Nanobody substitutions against a single-stranded DNA-binding protein

The nanobody covers a surface made mostly of strands and loops on the single-stranded DNA-binding protein of Leuconostoc litchii, where exposed backbone lies beside charged and hydrophobic side chains. Nothing here is measured: the structures are computed, and each effect on binding reflects how a predicted interface is rated.

Target sequence: MNISQEAVKRVNSVEPGTEFTVKDLFTGIEWYSFLNNQRLSADKVFLDLVESGQVPNVSALGKKIRNKHFYLKN

Starting nanobody: DVQLVESGGGLVQAGGSLRVSCAASGRTSDILRMGWFRQAPGKEREFVAAIFVLVGATYYADSVKGRFTISRDSAKNTVYLQMNSLKPEDTAVYYCAAREYTGGMTNARTVNYNYWGQGTQVTVSS

Structure prediction before any mutation:
């Protein structure tokens, strides 16, 4: 599974006004089935996509808590 | 460890305006959003408006869109609700709320806020 591409797809069903992390877009079973390097890569790639405007209706909220990237569905 | 204090409630005639304020103090650096809810006697607490403090995005209940404006003064850690064109059905206790991330997705419109103020009464007479 391409985790960052799947995250972009799943964000489409997130209701406007919802804050989230990349991990929140997956079930616990899915997330812990990924290799650690795949999770780290997906986090970096998803942030890049959001900051370059390639994820419609999503804003980055910045790093704030426990070094996690937070996002808002607009 | 976050305290919210509302002020500015009162009695106002229908068609009038009122601004309520919410001052946040304590450990406020982890707050992602702040919101206003209201509760009339015998009714459930309902969402009014929310603001995401880092990006300034705002959300409103349909019943107040175009009449109410939420805003924030970051220098004072204060959130405002400007209420215009007030109607008797806007009569309620208005509560300020704040959310810090505790895991999982939550929506600004739900009552999943960690901190709540004491409320301020707004009464709109006909």
């Amino acid at each position: 599974m391409n985790i960052s591409q799947e995250a972009v797809k799943r964000v489409n069903s997130v209701e406007p006004g919802t804050e989230f992390t990349v991990k929140d877009l997956f079930t616990g079973i899915e997330w812990y089935s990924f290799l650690n390097n795949q999770r780290l890569s997906a986090d970096k790639v998803f942030l890049d996509l959001v900051e370059s405007g390639q994820v419609p209706n999503v804003s980055a909220l910045g790093k704030k808590i426990r070094n996690k990237h937070f996002y808002l569905k607009n | 460890d976050v305290q919210l204090v509302e002020s500015g409630g009162g009695l106002v005639q229908a068609g009038g305006s009122l601004r309520v304020s919410c001052a946040a103090s304590g450990r406020t650096s982890d707050i992602l959003r702040m919101g206003w809810f209201r509760q009339a006697p015998g009714k459930e607490r309902e969402f009014v408006a929310a603001i995401f403090v880092l990006v300034g995005a705002t959300y409103y209940a349909d019943s107040v869109k175009g009449r109410f404006t939420i805003s924030r003064d970051s220098a004072k850690n204060t959130v405002y609700l400007q209420m215009n064109s007030l109607k008797p059905e806007d009569t309620a206790v208005y509560y300020c709320a704040a959310r810090e991330y505790t895991g999982g997705m939550t929506n600004a419109r739900t009552v999943n806020y960690n901190y709540w103020g004491q409320g301020t009464q707004v009464t709109v007479s006909s």

Numbering is sequential along each chain, not by an antibody scheme. Every substitution is in the binder, and each mutant is built on and compared with the reference, the best design so far.

What does A108T do in CDR3? It ranks worse. The alanine makes a backbone hydrogen bond with target G17, while the mutant has no reliable predicted pose. A branched side chain may fit poorly where the backbones meet.

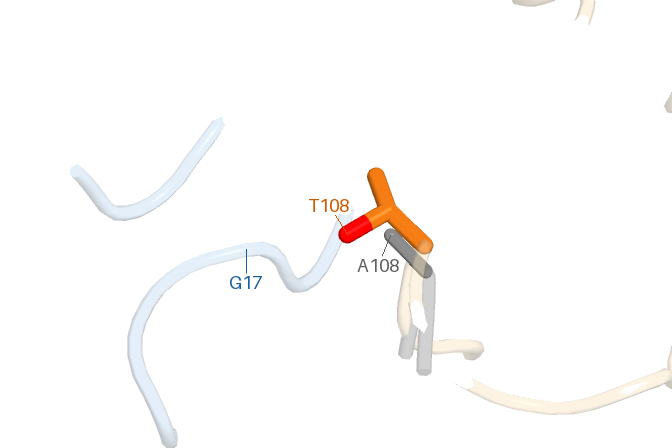
A108T near target G17, with the old side chain gray, the new one orange and target residues blue. These views use one predicted model apiece and draw its polar contacts as dashes; the text follows the consensus of the predictions, so the two can differ.

How does R33N fare in CDR1? This mutant ranks far worse and cannot be placed with confidence. The arginine forms a salt bridge with target E19, which short, neutral asparagine cannot reproduce, a likely reason for the drop.

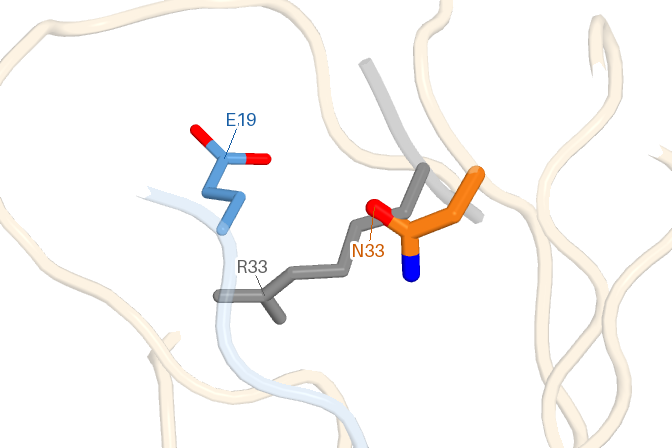
R33N beside target E19.

What about T106S in CDR3? It ranks better and becomes the reference. Serine keeps the backbone hydrogen bond with target E19 and rests against that residue, though threonine's additional hydrogen bond goes. In the binder, S29 and L54 both gain contact with target K63. Shedding a methyl group may let the nanobody settle differently.

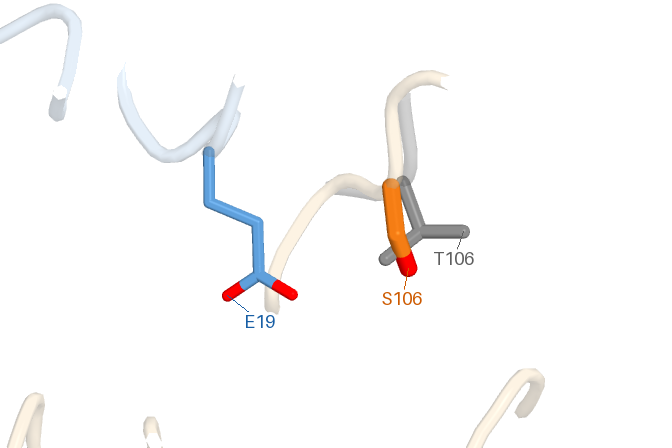
T106S beside target E19.

And S106D at the same position? Predicted affinity falls sharply, and no dependable pose emerges. Aspartate would put a negative charge where serine lies against target E19, so repulsion is plausible.

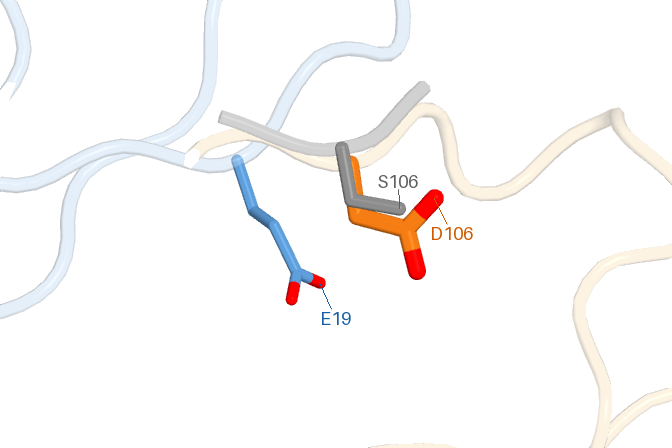
S106D beside target E19.

What comes of L32F+R33L+Y59K+R109H, spanning all three CDRs? The combination ranks far worse, with its placement uncertain. In the reference, L32 touches target E19, K63 and F70, R33 pairs with E19, Y59 meets G17 and K73, and R109 bonds to the P16 backbone. Losing R33 is a suspect, given R33N, but no single substitution can be blamed.

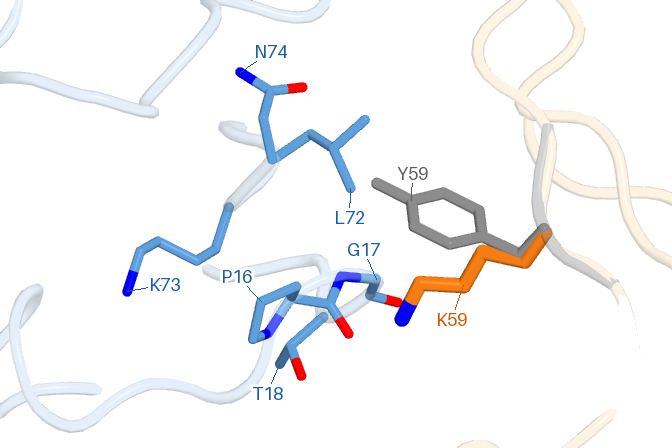
Y59K laid onto the earlier design's pose, near target P16, G17 and L72.

How does R99Y in CDR3 compare? It ranks about the same. The salt bridge to target E19 gives way to a glancing contact, and binder S106 stops packing there, while binder L54 gains target L61. This arginine seems more dispensable than R33.

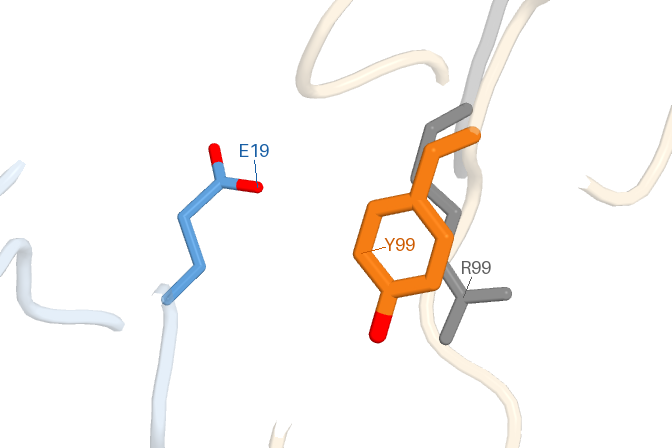
R99Y near target E19.

Does D30S in CDR1 change anything? Predicted affinity hardly moves. Serine gives up a salt bridge with target K63 and only grazes I65 and R66, while binder Y101 gains packing on target D24. The charge pair appears optional.

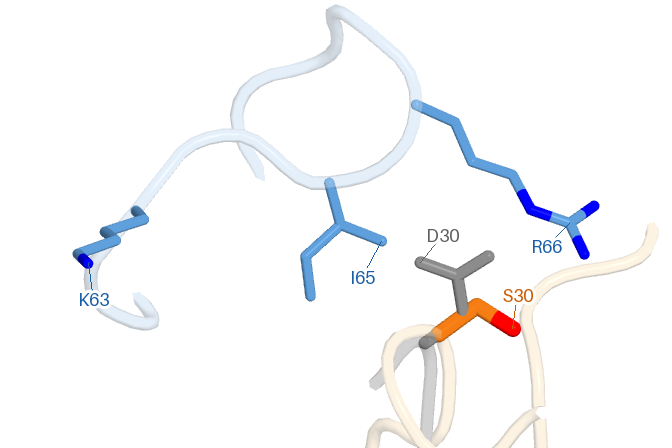
D30S near target K63, I65 and R66.

What happens with R109V in CDR3? A large reduction in affinity is expected, and the pose is unresolved. Arginine donates a hydrogen bond to the backbone of target P16. Valine's side chain cannot, and it also lacks the length and charge that may suit a spot near target E15.

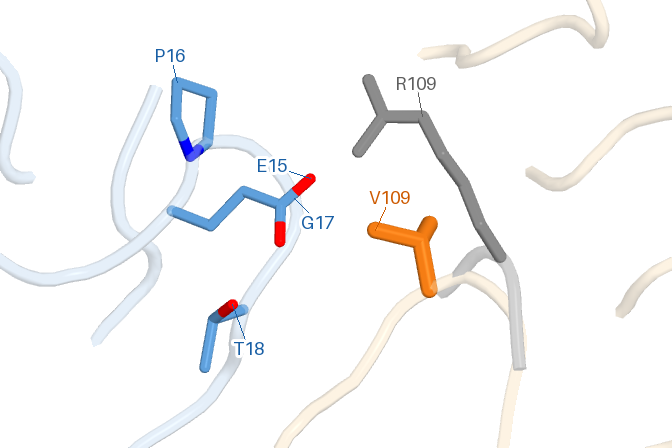
R109V laid onto the earlier design's pose, near target E15 and P16.

Where does Y59I in CDR2 rank? Level with the reference. Tyrosine lies on target G17 and bonds to the K73 backbone, whereas isoleucine leans on L72. Other contacts shift both ways, including loss of binder R99's salt bridge. One hydrophobic contact apparently substitutes for another.

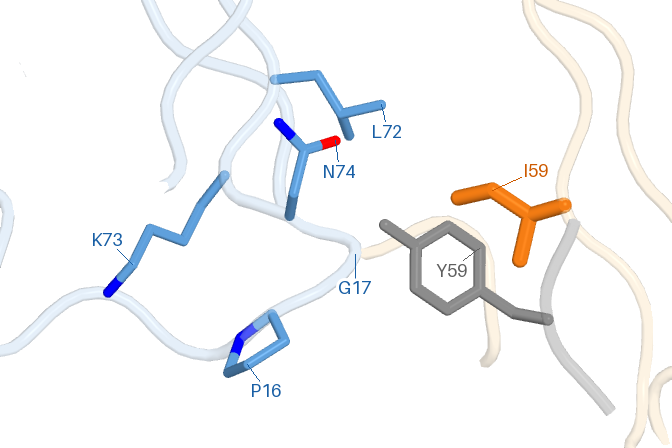
Y59I near target G17, L72 and K73.

What is the effect of L54S, also in CDR2? It is expected to enhance affinity and is carried forward. Leucine's packing on target K63 is replaced by a hydrogen bond to the backbone of L61, although binder S106 packs less on target E19. A small hydroxyl side chain seems well matched to this exposed backbone.

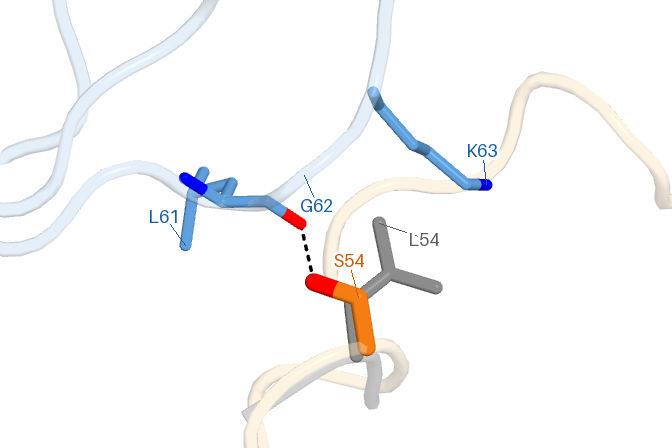
L54S near target L61, G62 and K63.

How does Y59Q do? Far worse, by prediction. Where the ring rests on target G17, glutamine merely brushes G17, L72, K73 and N74. Binder R99 also loses its salt bridge, and binder Y101 loses target T21 and D24. A flexible polar side chain probably covers this patch poorly.

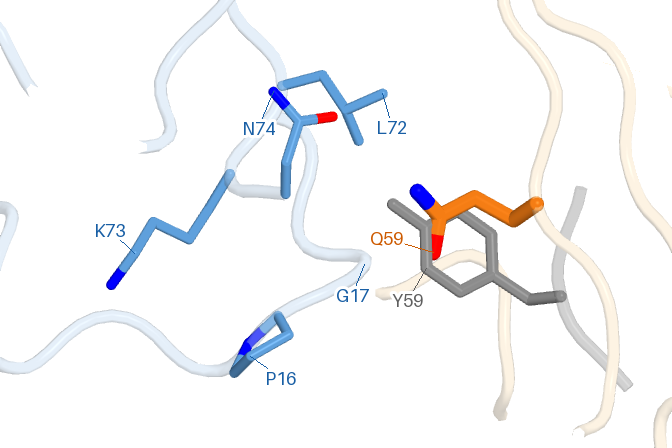
Y59Q near target G17, L72, K73 and N74.

And Y59F? The ranking is essentially unchanged, so tyrosine stays. Phenylalanine keeps target G17 and adds L72. Together with the isoleucine and glutamine results, this suggests that hydrophobic bulk matters more than the hydroxyl.

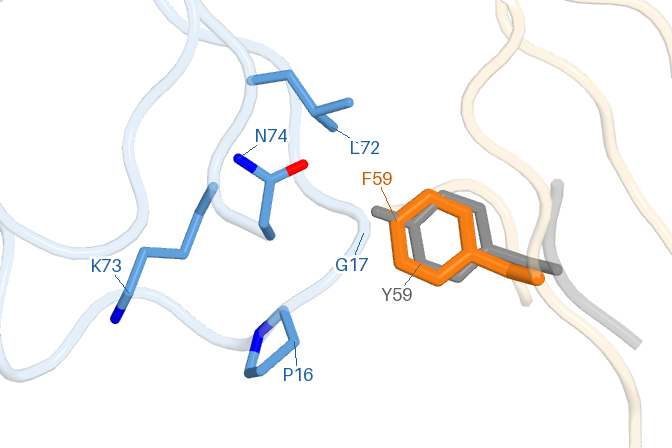
Y59F near target G17 and L72.

What follows from F52L in CDR2? The mutant ranks far worse and lacks a trustworthy pose. Phenylalanine spans target E19, L61 and L72. Leucine is also hydrophobic, but may be too small or the wrong shape to bridge them.

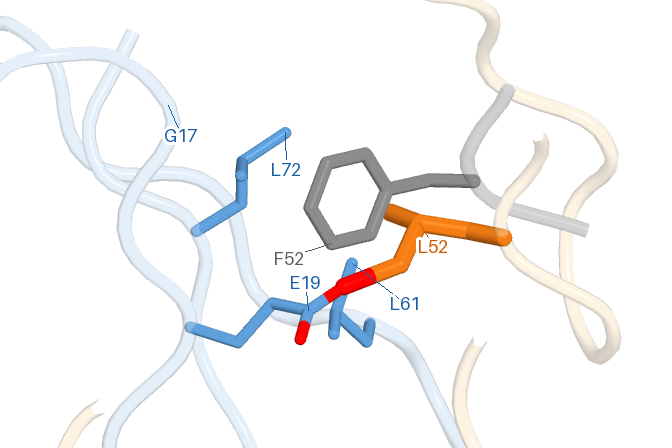
F52L near target E19, L61 and L72.

What does I31W do in CDR1? It makes little difference to the ranking. A backbone hydrogen bond to target K63 fades to a marginal touch, and the large ring finds no firm partner.

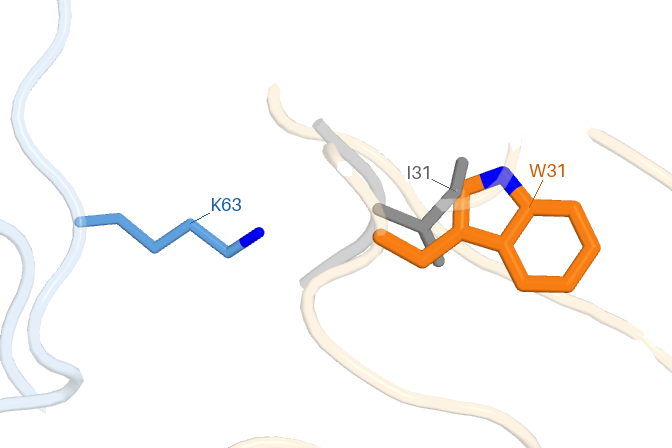
I31W near target K63.

How about nearby S29Q? This ranks on a par with the reference. Both residues bond to target K63 through their own backbone, which probably explains why the side chain matters little.

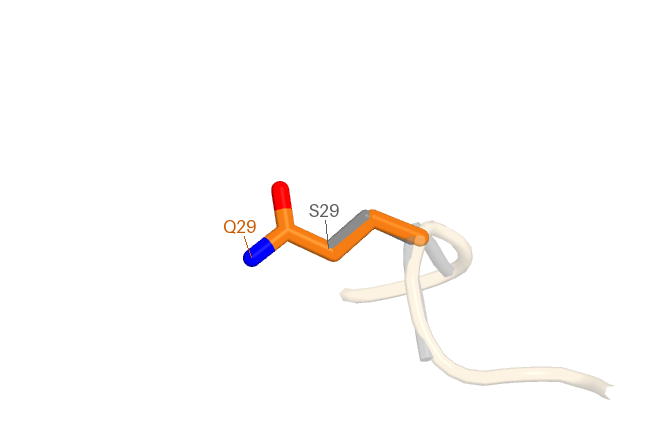
S29Q, with no target residue close enough to be drawn.

How does G103D in CDR3 fare? Affinity is predicted to rise, making this the new reference. Glycine has no lasting contact, whereas aspartate forms a salt bridge with target K68. Binder Y59 also gains target L72, while binder D30, L32 and Y101 each lose a packing contact. The new charge pair plausibly outweighs those losses.

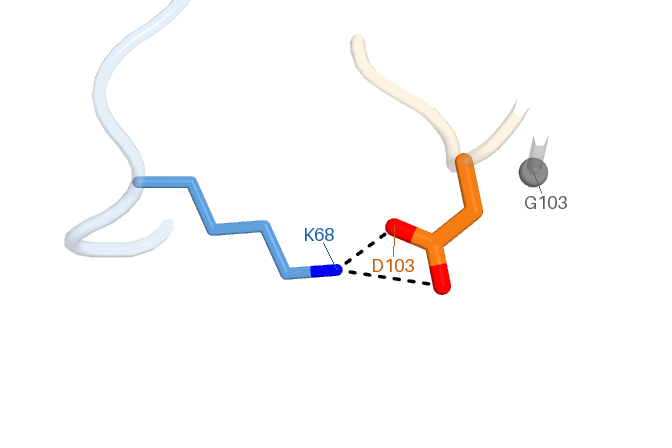
G103D beside target K68.

What results from L32S+Y59F+T102S+R109K? The set ranks better, and all four are kept. In CDR1, S32 hydrogen-bonds to target E19 where leucine packed on E19 and L61. F59 gives up the bond to target K73 but covers P16 and N74 as well as G17 and L72. In CDR3, S102 is as marginal as the threonine was, K109 loses the bond to target P16, and R99 loses its salt bridge. Credit cannot be assigned, and Y59F alone was neutral earlier. The P16 bond appears dispensable here, so valine's problem at 109 may have been length or charge.

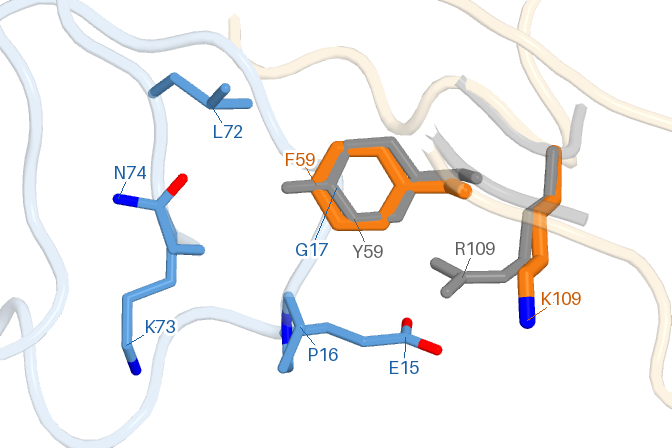
Y59F and R109K near target E15, P16, G17 and L72.

What does V55Y do in CDR2? It is expected to reduce affinity. Valine sits on target L61, while tyrosine instead packs against and hydrogen-bonds to target S59, and binder F59 loses target N74. The new bond seemingly does not repay the lost hydrophobic fit.

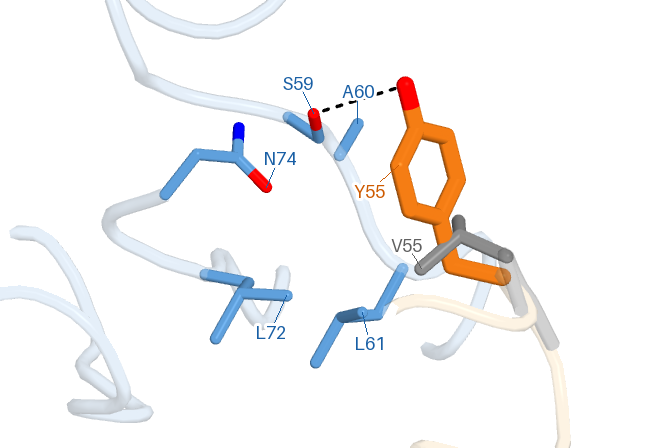
V55Y near target S59 and L61.

Where does S29I+S54G+F59Y+G104I rank? Far below the reference. I29 loses the backbone bond to target K63, G54 the bond to L61, and I104, in CDR3, the backbone bond to D24. Y59 keeps target G17 and L72 but drops P16 and N74. Binder D30 also loses its salt bridge, and binder M105 leaves target V14 and L25. The damage is widespread and cannot be pinned on one substitution.

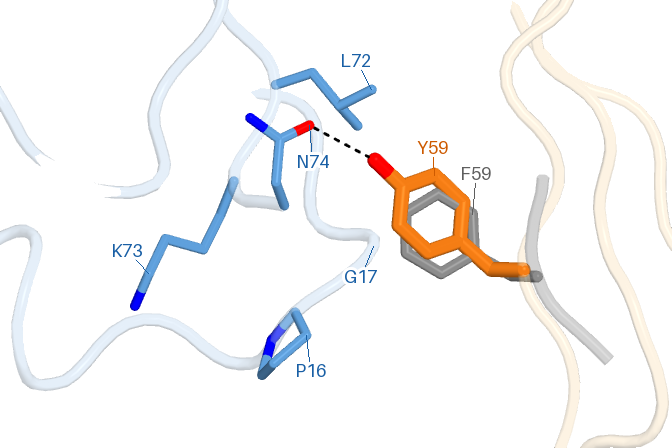
F59Y near target P16, G17, L72 and N74.

The best design overall carries L32S+L54S+Y59F+T102S+G103D+T106S+R109K. It ranks far better than the start, and its interface is predicted with confidence.

Final nanobody: DVQLVESGGGLVQAGGSLRVSCAASGRTSDISRMGWFRQAPGKEREFVAAIFVSVGATFYADSVKGRFTISRDSAKNTVYLQMNSLKPEDTAVYYCAAREYSDGMSNAKTVNYNYWGQGTQVTVSS

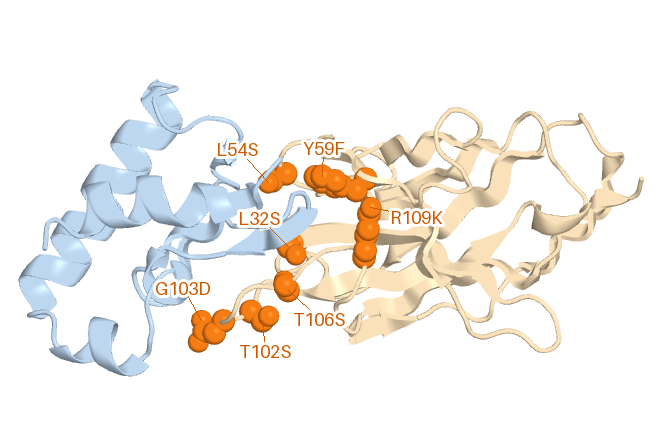
The final complex, with the target pale blue, the binder pale orange and side chains that differ from the start as orange spheres.

What does this target want from a binder? The predictions favor a CDR3 that pairs its backbone with target G17 and E19, using small residues at binder positions 106 and 108. Alongside, binder N107 bonds to target P16 and T18, and binder M105 covers target V14 and L25, though neither was varied. Charge complementarity is favored where binder R33 meets target E19 and binder D103 meets target K68, and position 109 seems to prefer a long, basic side chain. The hydrophobic patch at target L61 and L72 suits phenylalanine at binder position 52, compact valine at 55 and an aromatic or bulky hydrophobic residue at 59, with serine at 54 reaching the neighboring backbone. Binder positions 29, 30, 31 and 99 tolerate the single substitutions tried.

The predictions argue against an acid at binder position 106, removing R33, shrinking F52, threonine at 108, valine at 109, glutamine at 59 and a large ring at 55.